# Fitting a minibinder to a Comamonas testosteroni tail fiber protein

The starting design is a 64-residue, three-helix minibinder that lays its first helix along its target, a tail fiber domain-containing protein from Comamonas testosteroni.

Target sequence: MMGAAYLGRPVGNNTPTQFTSDREQKRDIQAASTKGALSAVKDTPVALWRYKENAAAADGGAVHVGPMAQDLQRNAGNAVAPEGKKIDLISANGLLMGSIQELSKQVDSIASSVGGSHGTGKSGQYRGGKQFVAALAHESGSLN

Starting design: NIKYEQQRFDRNFYIVKRVSEIADYVKAGNRSEGIRIAEEALRMFPDDKTIRKAFRFLLDILRS

Predicted complex (target, then binder):
């Protein structure tokens, strides 16, 4: 999705690369806890794994990295990992976006712990959490 | 494509978790362990542009 919009390329066939996020199409809107989102991610183990050969999603033994639905349900709730067996990507990406907002503070903490001095210079400011999060958001920019 | 979006989610989940681990180690005074974690991420995913950008960014900070 993001890559297609970034590239601005024509879509030859109608590929559904966009999802509605219009406020007018949503109800019961409430602010989310970004600290809670990061905590849920930090508490959830990340593993290397393969699908079993008899799984519906079997893919010939490819190695994946990521959390287990059971662990994610425990730490982030049923909406993110329904029944502890599935991951709802809409809710899970929302959790991840919330945790990334807190992550900028963690990068600032890293820079502060290492750099120490905060004179009138700009170097610590330019290597902070905002720049880090912007770099993550730019999948097709300077990284292409 | 659900499989592509799952892979993107899993990769970004990995980045968030490892960055928070690095931050915790550095805060505890163990900068060398933070460096080790960032270098491991680059070795495990040498062809991932997002992981490369994220952890090279952090290594520039950690090694300054």
């Amino acid at each position: 999705m993001m890559g297609a919009a970034y590239l601005g390329r024509p879509v030859g066939n109608n590929t559904p690369t966009q999802f509605t996020s219009d406020r007018e199409q949503k109800r019961d809107i409430q602010a989310a806890s970004t600290k809670g989102a990061l905590s849920a991610v930090k508490d959830t183990p990340v593993a290397l794994w393969r699908y079993k050969e008899n799984a519906a999603a079997a893919d010939g033994g490819a190695v994946h990295v990521g959390p287990m639905a059971q662990d994610l349900q425990r730490n982030a709730g049923n909406a993110v990992a329904p029944e502890g067996k599935k991951i709802d990507l809409i809710s899970a990406n929302g959790l991840l976006m919330g945790s990334i907002q807190e992550l900028s503070k963690q990068v600032d903490s890293i820079a502060s712990s290492v750099g120490g001095s905060h004179g009138t210079g700009k170097s610590g400011q330019y290597r902070g959490g905002k720049q880090f999060v912007a770099a993550l958001a730019h999948e097709s920019g300077s990284l292409n | 494509n659900i499989k592509y979006e799952q892979q993107r989610f899993d990769r970004n989940f990995y980045i968030v978790k490892r960055v928070s681990e690095i931050a915790d180690y550095v805060k505890a005074g163990n900068r060398s362990e933070g460096i080790r974690i960032a270098e491991e991420a680059l070795r495990m995913f040498p062809d991932d542009k997002t992981i490369r950008k994220a952890f090279r960014f952090l290594l520039d900070i950690l090694r300054s």

On the binder's first helix, Phe9, Phe13, Val16 and Val19 cover a hydrophobic stretch that includes target Val41, Pro67, Leu96 and Leu103. Binder Lys17 hydrogen-bonds to the target backbone, and binder Asp24 forms a salt bridge with target Lys42. The third helix rests against target Ile110 and Phe132.

All structures and outcomes here are computed, and none comes from an assay. Each step mutates the parent, meaning the best binder design so far, and is compared with it.

## The target's loops and the rim of the interface

Would you keep the Asp10→Ser variant or drop it?

Result: Either way; predicted binding hardly shifts, and the parent stays. On the first helix, aspartate rests against target Gly66, whereas serine hydrogen-bonds to the backbone of target Val65. The new bond brings no evident advantage.

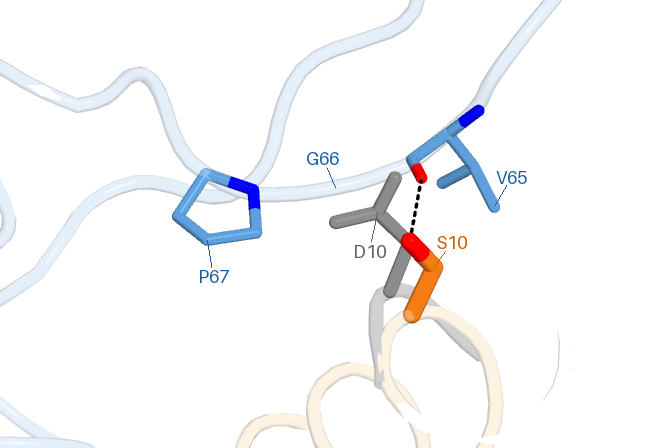
Asp10→Ser beside target Val65, Gly66 and Pro67, with the old side chain gray, the new one orange and target residues blue. In every panel, a dashed line is a polar contact in that particular model; only those that persist from model to model count as bonds in the text.

Is the Asn1→Met variant predicted to be a stronger binder?

Result: No, it is modelled to bind about as well, and is set aside. Asparagine at the binder's tip has no steady partner, while methionine reaches target Thr17. Binder Tyr14 also meets target Val46, and binder Lys53 pairs with target Glu139, without apparent benefit.

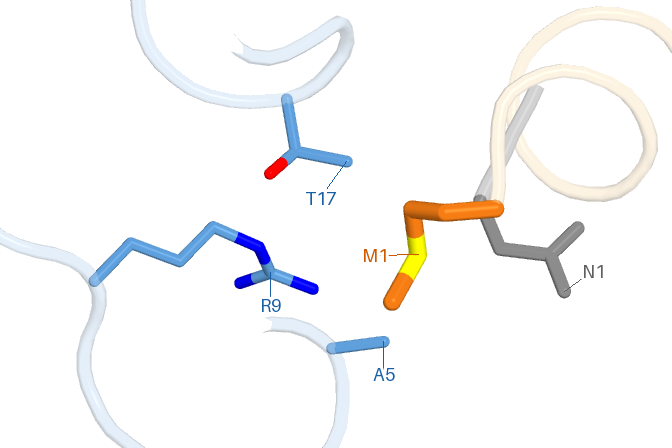
Asn1→Met with target Ala5, Arg9 and Thr17.

Would Arg11→Ala with Arg31→Tyr disrupt binding to the target?

Result: No, the pair enhances predicted binding, and this variant becomes the parent. Alanine gives up the first helix's salt bridge to target Glu139. On the second helix, tyrosine keeps arginine's contact with target Val114 and adds packing and a backbone hydrogen bond at target Ser113. The salt bridge seems dispensable, but neither mutation can be credited alone.

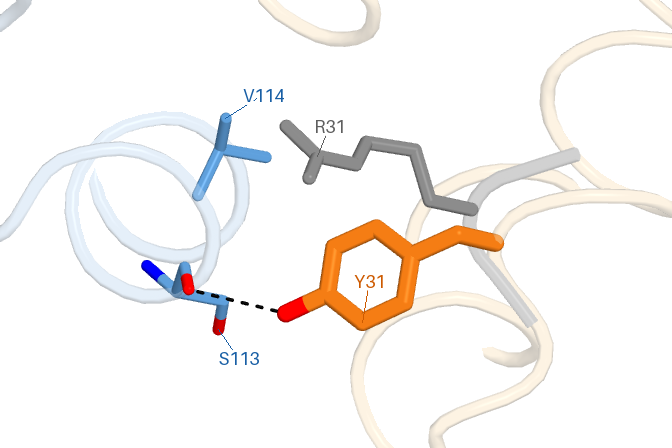
Arg31→Tyr with target Ser113 and Val114.

Glu5→Lys with Ser20→Asn: keep or toss, binding-wise?

Result: Toss; predicted binding worsens sharply. In the parent's first helix, Glu5 only grazes target Leu89, while Ser20 sits against target Lys42 and hydrogen-bonds to it. The variant cannot be placed reliably on the target. Asparagine may crowd a spot suited to serine, though the charge reversal could also be responsible.

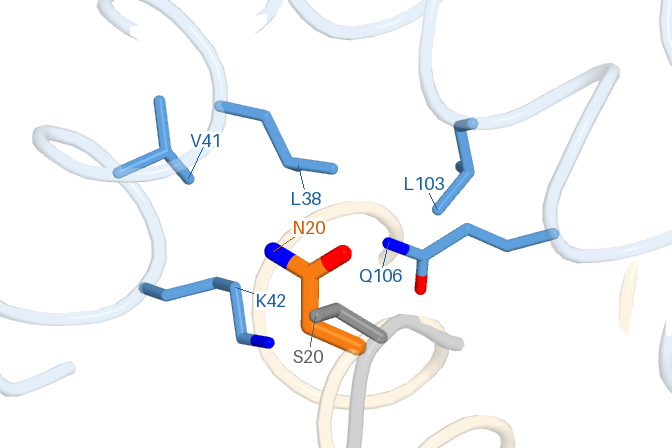
Ser20→Asn, laid onto the parent's pose, near target Val41, Lys42 and Leu103.

Would you keep or drop the variant with Asp10→Asn and Leu58→Met?

Result: Keep it; computed binding improves, and both mutations join the parent. Asparagine retains contact with target Val65, hydrogen-bonds to its backbone and touches target Gly66. On the third helix, methionine stays against target Phe132 but trades target Val107 for Ile110. An amide can donate a hydrogen bond where aspartate cannot, yet serine bonds to the same backbone without benefit, so that alone is an unlikely explanation.

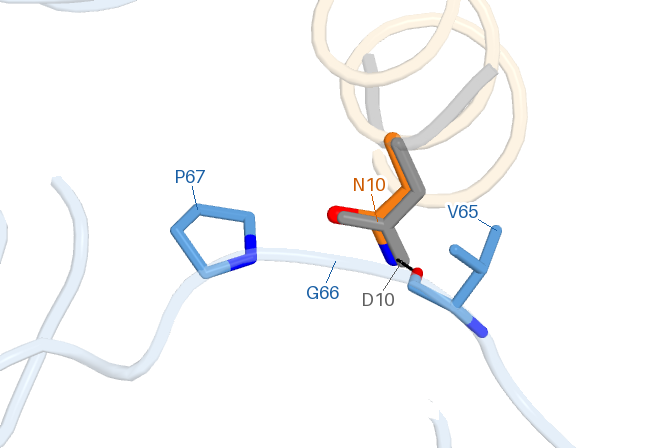
Asp10→Asn with target Val65, Gly66 and Pro67.

## The hydrophobic face and its neighbors

Is the Val16→Thr variant expected to bind more strongly?

Result: No, it is predicted to be far weaker, and is dropped. Valine, midway along the first helix, nestles among target Val41, Ile100 and Leu103. With threonine, no dependable bound arrangement emerges. The two are nearly the same size, so the likely cost is burying a hydroxyl among nonpolar side chains.

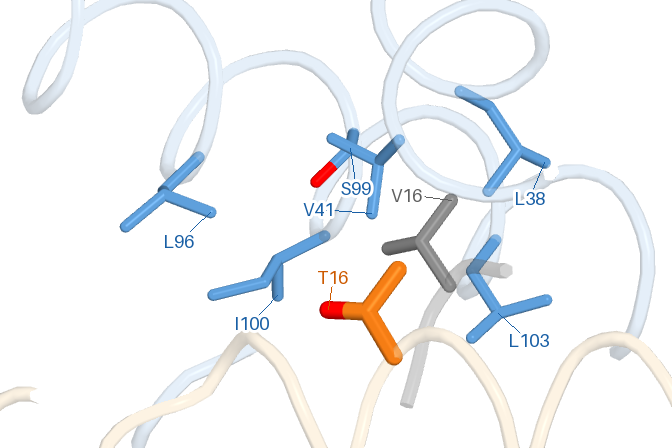
Val16→Thr among target Val41, Ile100 and Leu103.

Would Arg8→Lys with Tyr14→Ile disrupt binding?

Result: Yes, modelled binding suffers, so the parent stands. Neither side chain at binder position 8 holds a steady contact. Further along the first helix, tyrosine spans target Val46 and Val65, whereas isoleucine reaches only Val65. Binder Lys17 also stops resting on target Lys42. Losing the broad ring is a plausible cause, though it is not tested alone.

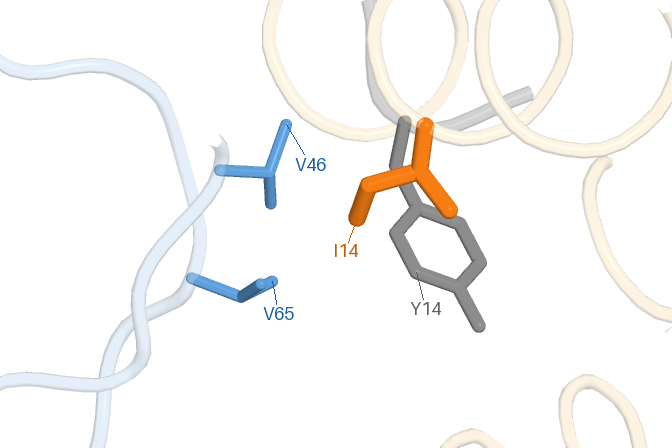
Tyr14→Ile with target Val46 and Val65.

Asn1→Phe with Val16→Phe: keep or toss?

Result: Toss; predicted binding worsens. The binder's tip merely brushes target Pro16 instead of Thr17. Binder Phe16 keeps target Ile100 and Leu103, adds Leu38 and Leu96, and loses Val41. Among other shifts, binder Phe13 leaves target Leu96 and binder Ile2 leaves target Leu89. The larger ring may displace its neighbors, although the two mutations' effects cannot be separated.

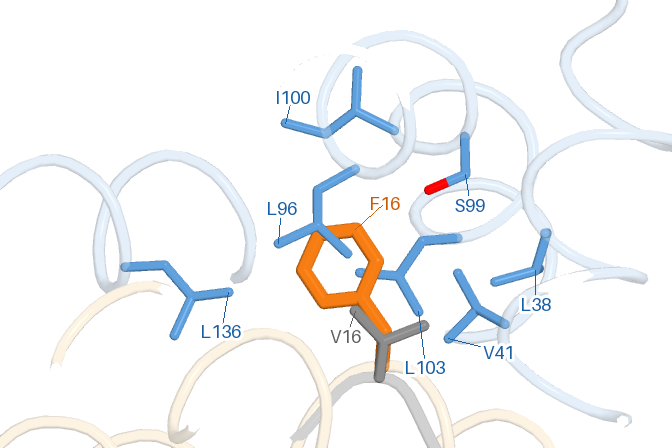
Val16→Phe among target Leu38, Leu96, Ile100 and Leu103.

Would you keep the Ile22→Met variant or drop it?

Result: Either way; computed binding is about level, and the parent stays. Isoleucine on the first helix only skims target Ile110, and methionine finds no lasting contact, suggesting that this position contributes little.

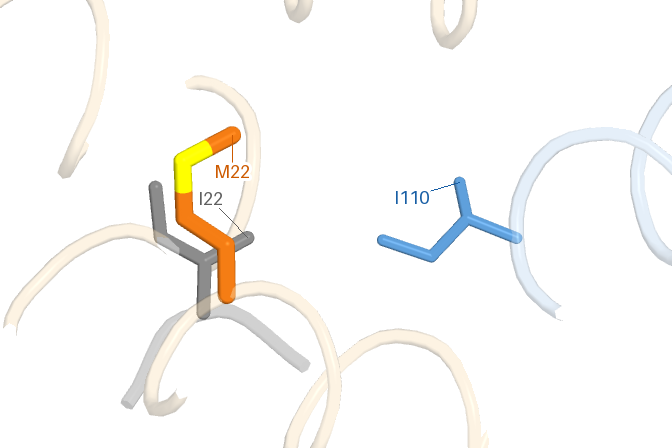
Ile22→Met near target Ile110.

Is the Tyr31→Met variant a stronger binder in the predictions?

Result: No, it is expected to bind about as well, so tyrosine remains. Both side chains lean on target Val114, and this parent's tyrosine no longer shows the bond to target Ser113. An aromatic ring appears unnecessary at this second-helix site.

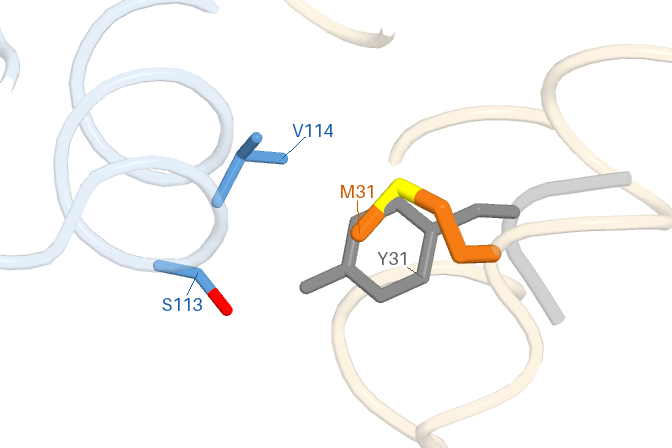
Tyr31→Met with target Ser113 and Val114.

Would Phe13→Val disrupt binding to the target?

Result: Yes, predicted binding weakens, and phenylalanine stays. Its ring reaches from the first helix to target Val41, Thr44, Val46, Pro67 and Leu96. Valine keeps only Pro67, probably leaving a largely nonpolar hollow underfilled.

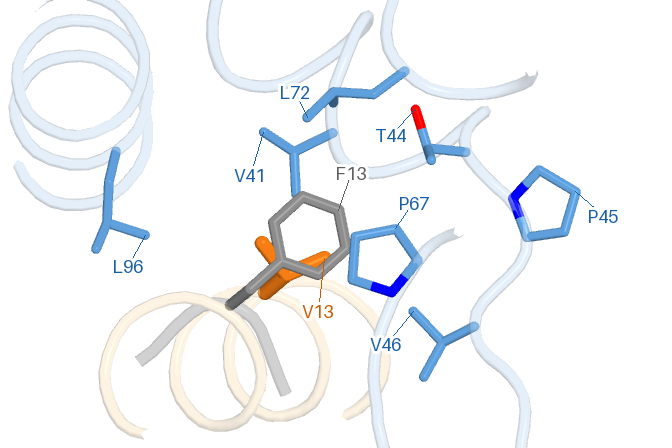
Phe13→Val among target Val41, Thr44, Val46, Pro67 and Leu96.

Ala23→Val: keep or toss, binding-wise?

Result: Keep; modelled binding improves, making this the parent. Late in the first helix, alanine touches target Gln106 and Ile110, while valine touches only Ile110. Binder Lys27 now meets that isoleucine too, and binder Ile15 gains target Phe132, though some third-helix contacts lapse. A somewhat larger nonpolar side chain may seat the helix more snugly.

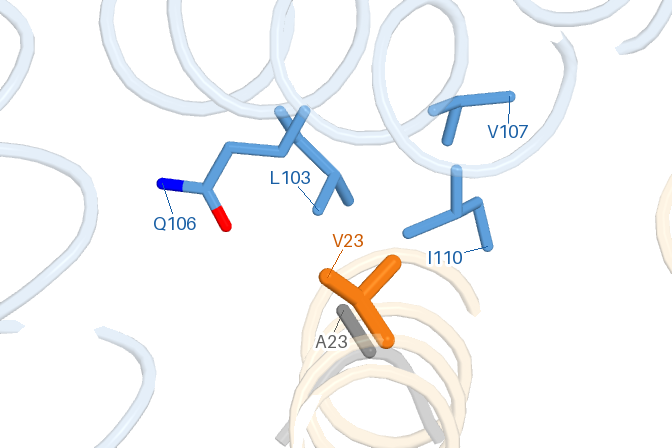
Ala23→Val with target Gln106, Val107 and Ile110.

Would you keep the Val19→Leu variant or drop it?

Result: Either way; expected binding scarcely moves, and valine is retained. Both residues lie between target Leu103 and Phe132, so this first-helix site seems to tolerate an extra carbon. A few contacts fade elsewhere, including binder Ile15 with target Phe132, at no clear cost.

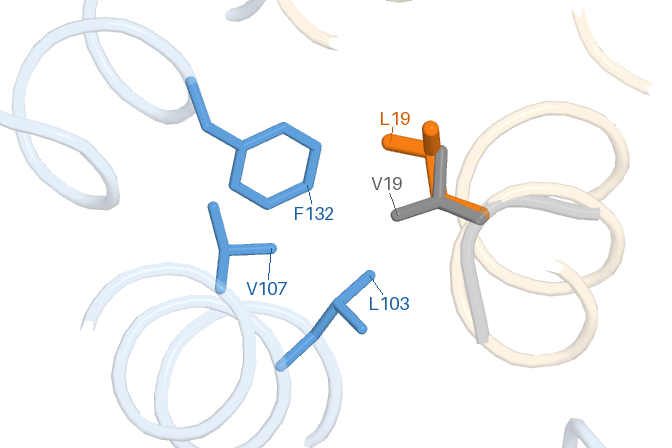
Val19→Leu with target Leu103, Val107 and Phe132.

## The polar flanks of the first and third helices

Is the variant with Tyr4→His and Lys17→Arg predicted to bind more strongly?

Result: No, its computed binding is similar, and neither mutation is adopted. Histidine loses tyrosine's contact with target Leu143. Arginine keeps lysine's hydrogen bond to the backbone of target Thr44 and loses the one to target Lys42, but lies more broadly across that region. These changes may offset each other.

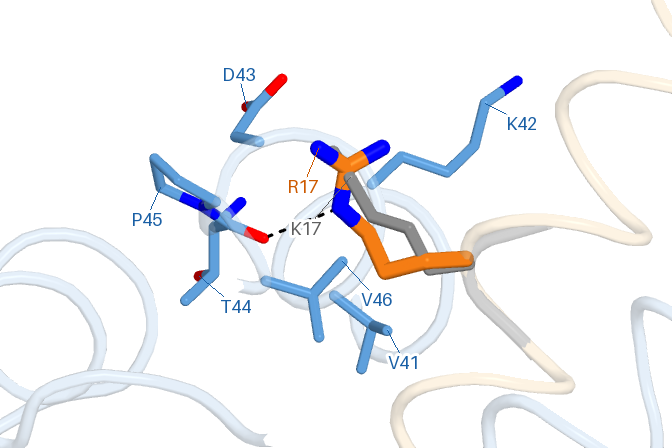
Lys17→Arg with target Val41, Lys42, Thr44 and Val46.

Would Gln6→Ala disrupt binding to the target?

Result: No, it enhances predicted binding and is carried forward. Early in the first helix, glutamine and alanine alike only graze target Leu89. Farther away, binder Lys53 comes to rest on target Glu139. The local contacts do not explain the gain.

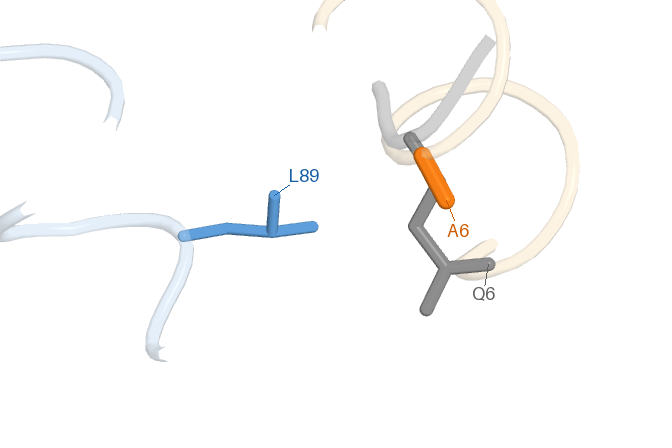
Gln6→Ala near target Leu89.

Thr50→Ile: keep or toss, binding-wise?

Result: Either. Modelled binding is essentially unaffected, and threonine stays. On the third helix, threonine touches target Glu139, while isoleucine meets target Leu136. That nonpolar pairing is chemically reasonable, but seems only to exchange one contact for another.

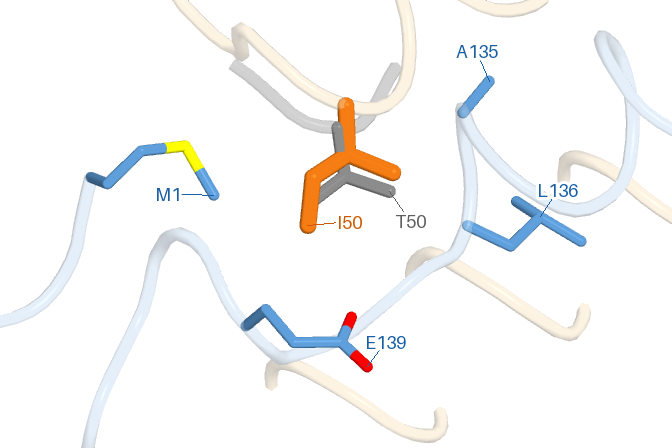
Thr50→Ile with target Ala135, Leu136 and Glu139.

Would you keep the Lys49→Glu variant or drop it?

Result: Either way; predicted binding holds roughly steady, so the parent is unchanged. Lysine on the third helix just brushes target Glu139, and glutamate just brushes target Ser142. The site is probably too peripheral for its charge to matter much.

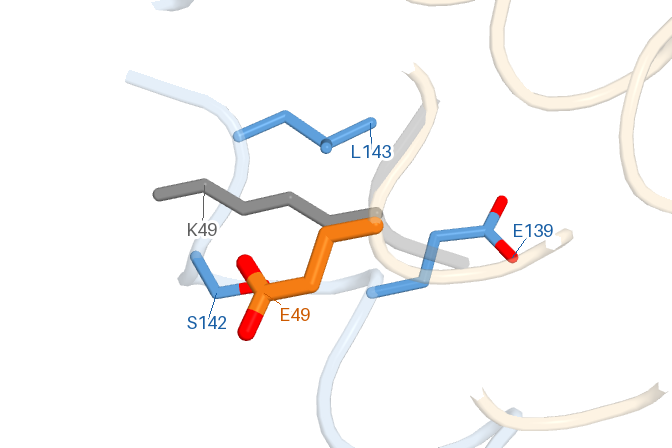
Lys49→Glu near target Glu139, Ser142 and Leu143.

## The interface as a whole

The best design overall carries Gln6→Ala, Asp10→Asn, Arg11→Ala, Ala23→Val, Arg31→Tyr and Leu58→Met. It is predicted to bind far better than the starting design, and its interface is modelled with confidence.

Final design: NIKYEAQRFNANFYIVKRVSEIVDYVKAGNYSEGIRIAEEALRMFPDDKTIRKAFRFMLDILRS

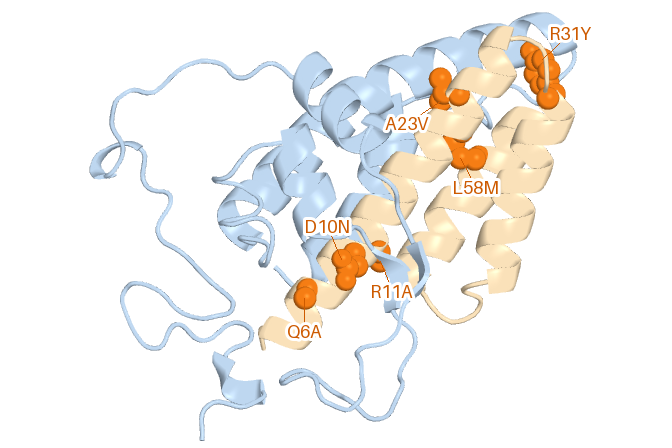
The final complex, with the target pale blue, the binder pale orange and side chains that differ from the start as orange spheres.

The predictions favor a binder with a closely fitted nonpolar face. Its Phe9, Phe13, Val16, Val19 and Val23 carry the interface from target Pro67 and Leu89, past Val41 and Leu103, to Ile110, while its Ile15 and Phe57 cover target Phe132. Binder position 13 does better with an aromatic ring than with valine, 16 suits a compact nonpolar residue, 19 accepts valine or leucine, and 23 prefers valine to alanine.

Around that face, the favored binder has alanine at 6, Asn10 and Tyr14 against target Val65, lysine or arginine at 17 bonding to the target backbone, and Ser20 and Asp24 beside target Lys42. Binder positions 22, 31, 49 and 50 look tolerant of the single changes tried.

The predictions argue most clearly against a polar side chain at binder position 16 or a small one at 13. Less certainly, since each comes paired with another mutation, they also disfavor a bulky ring at 16, isoleucine at 14, and asparagine at 20 or lysine at 5.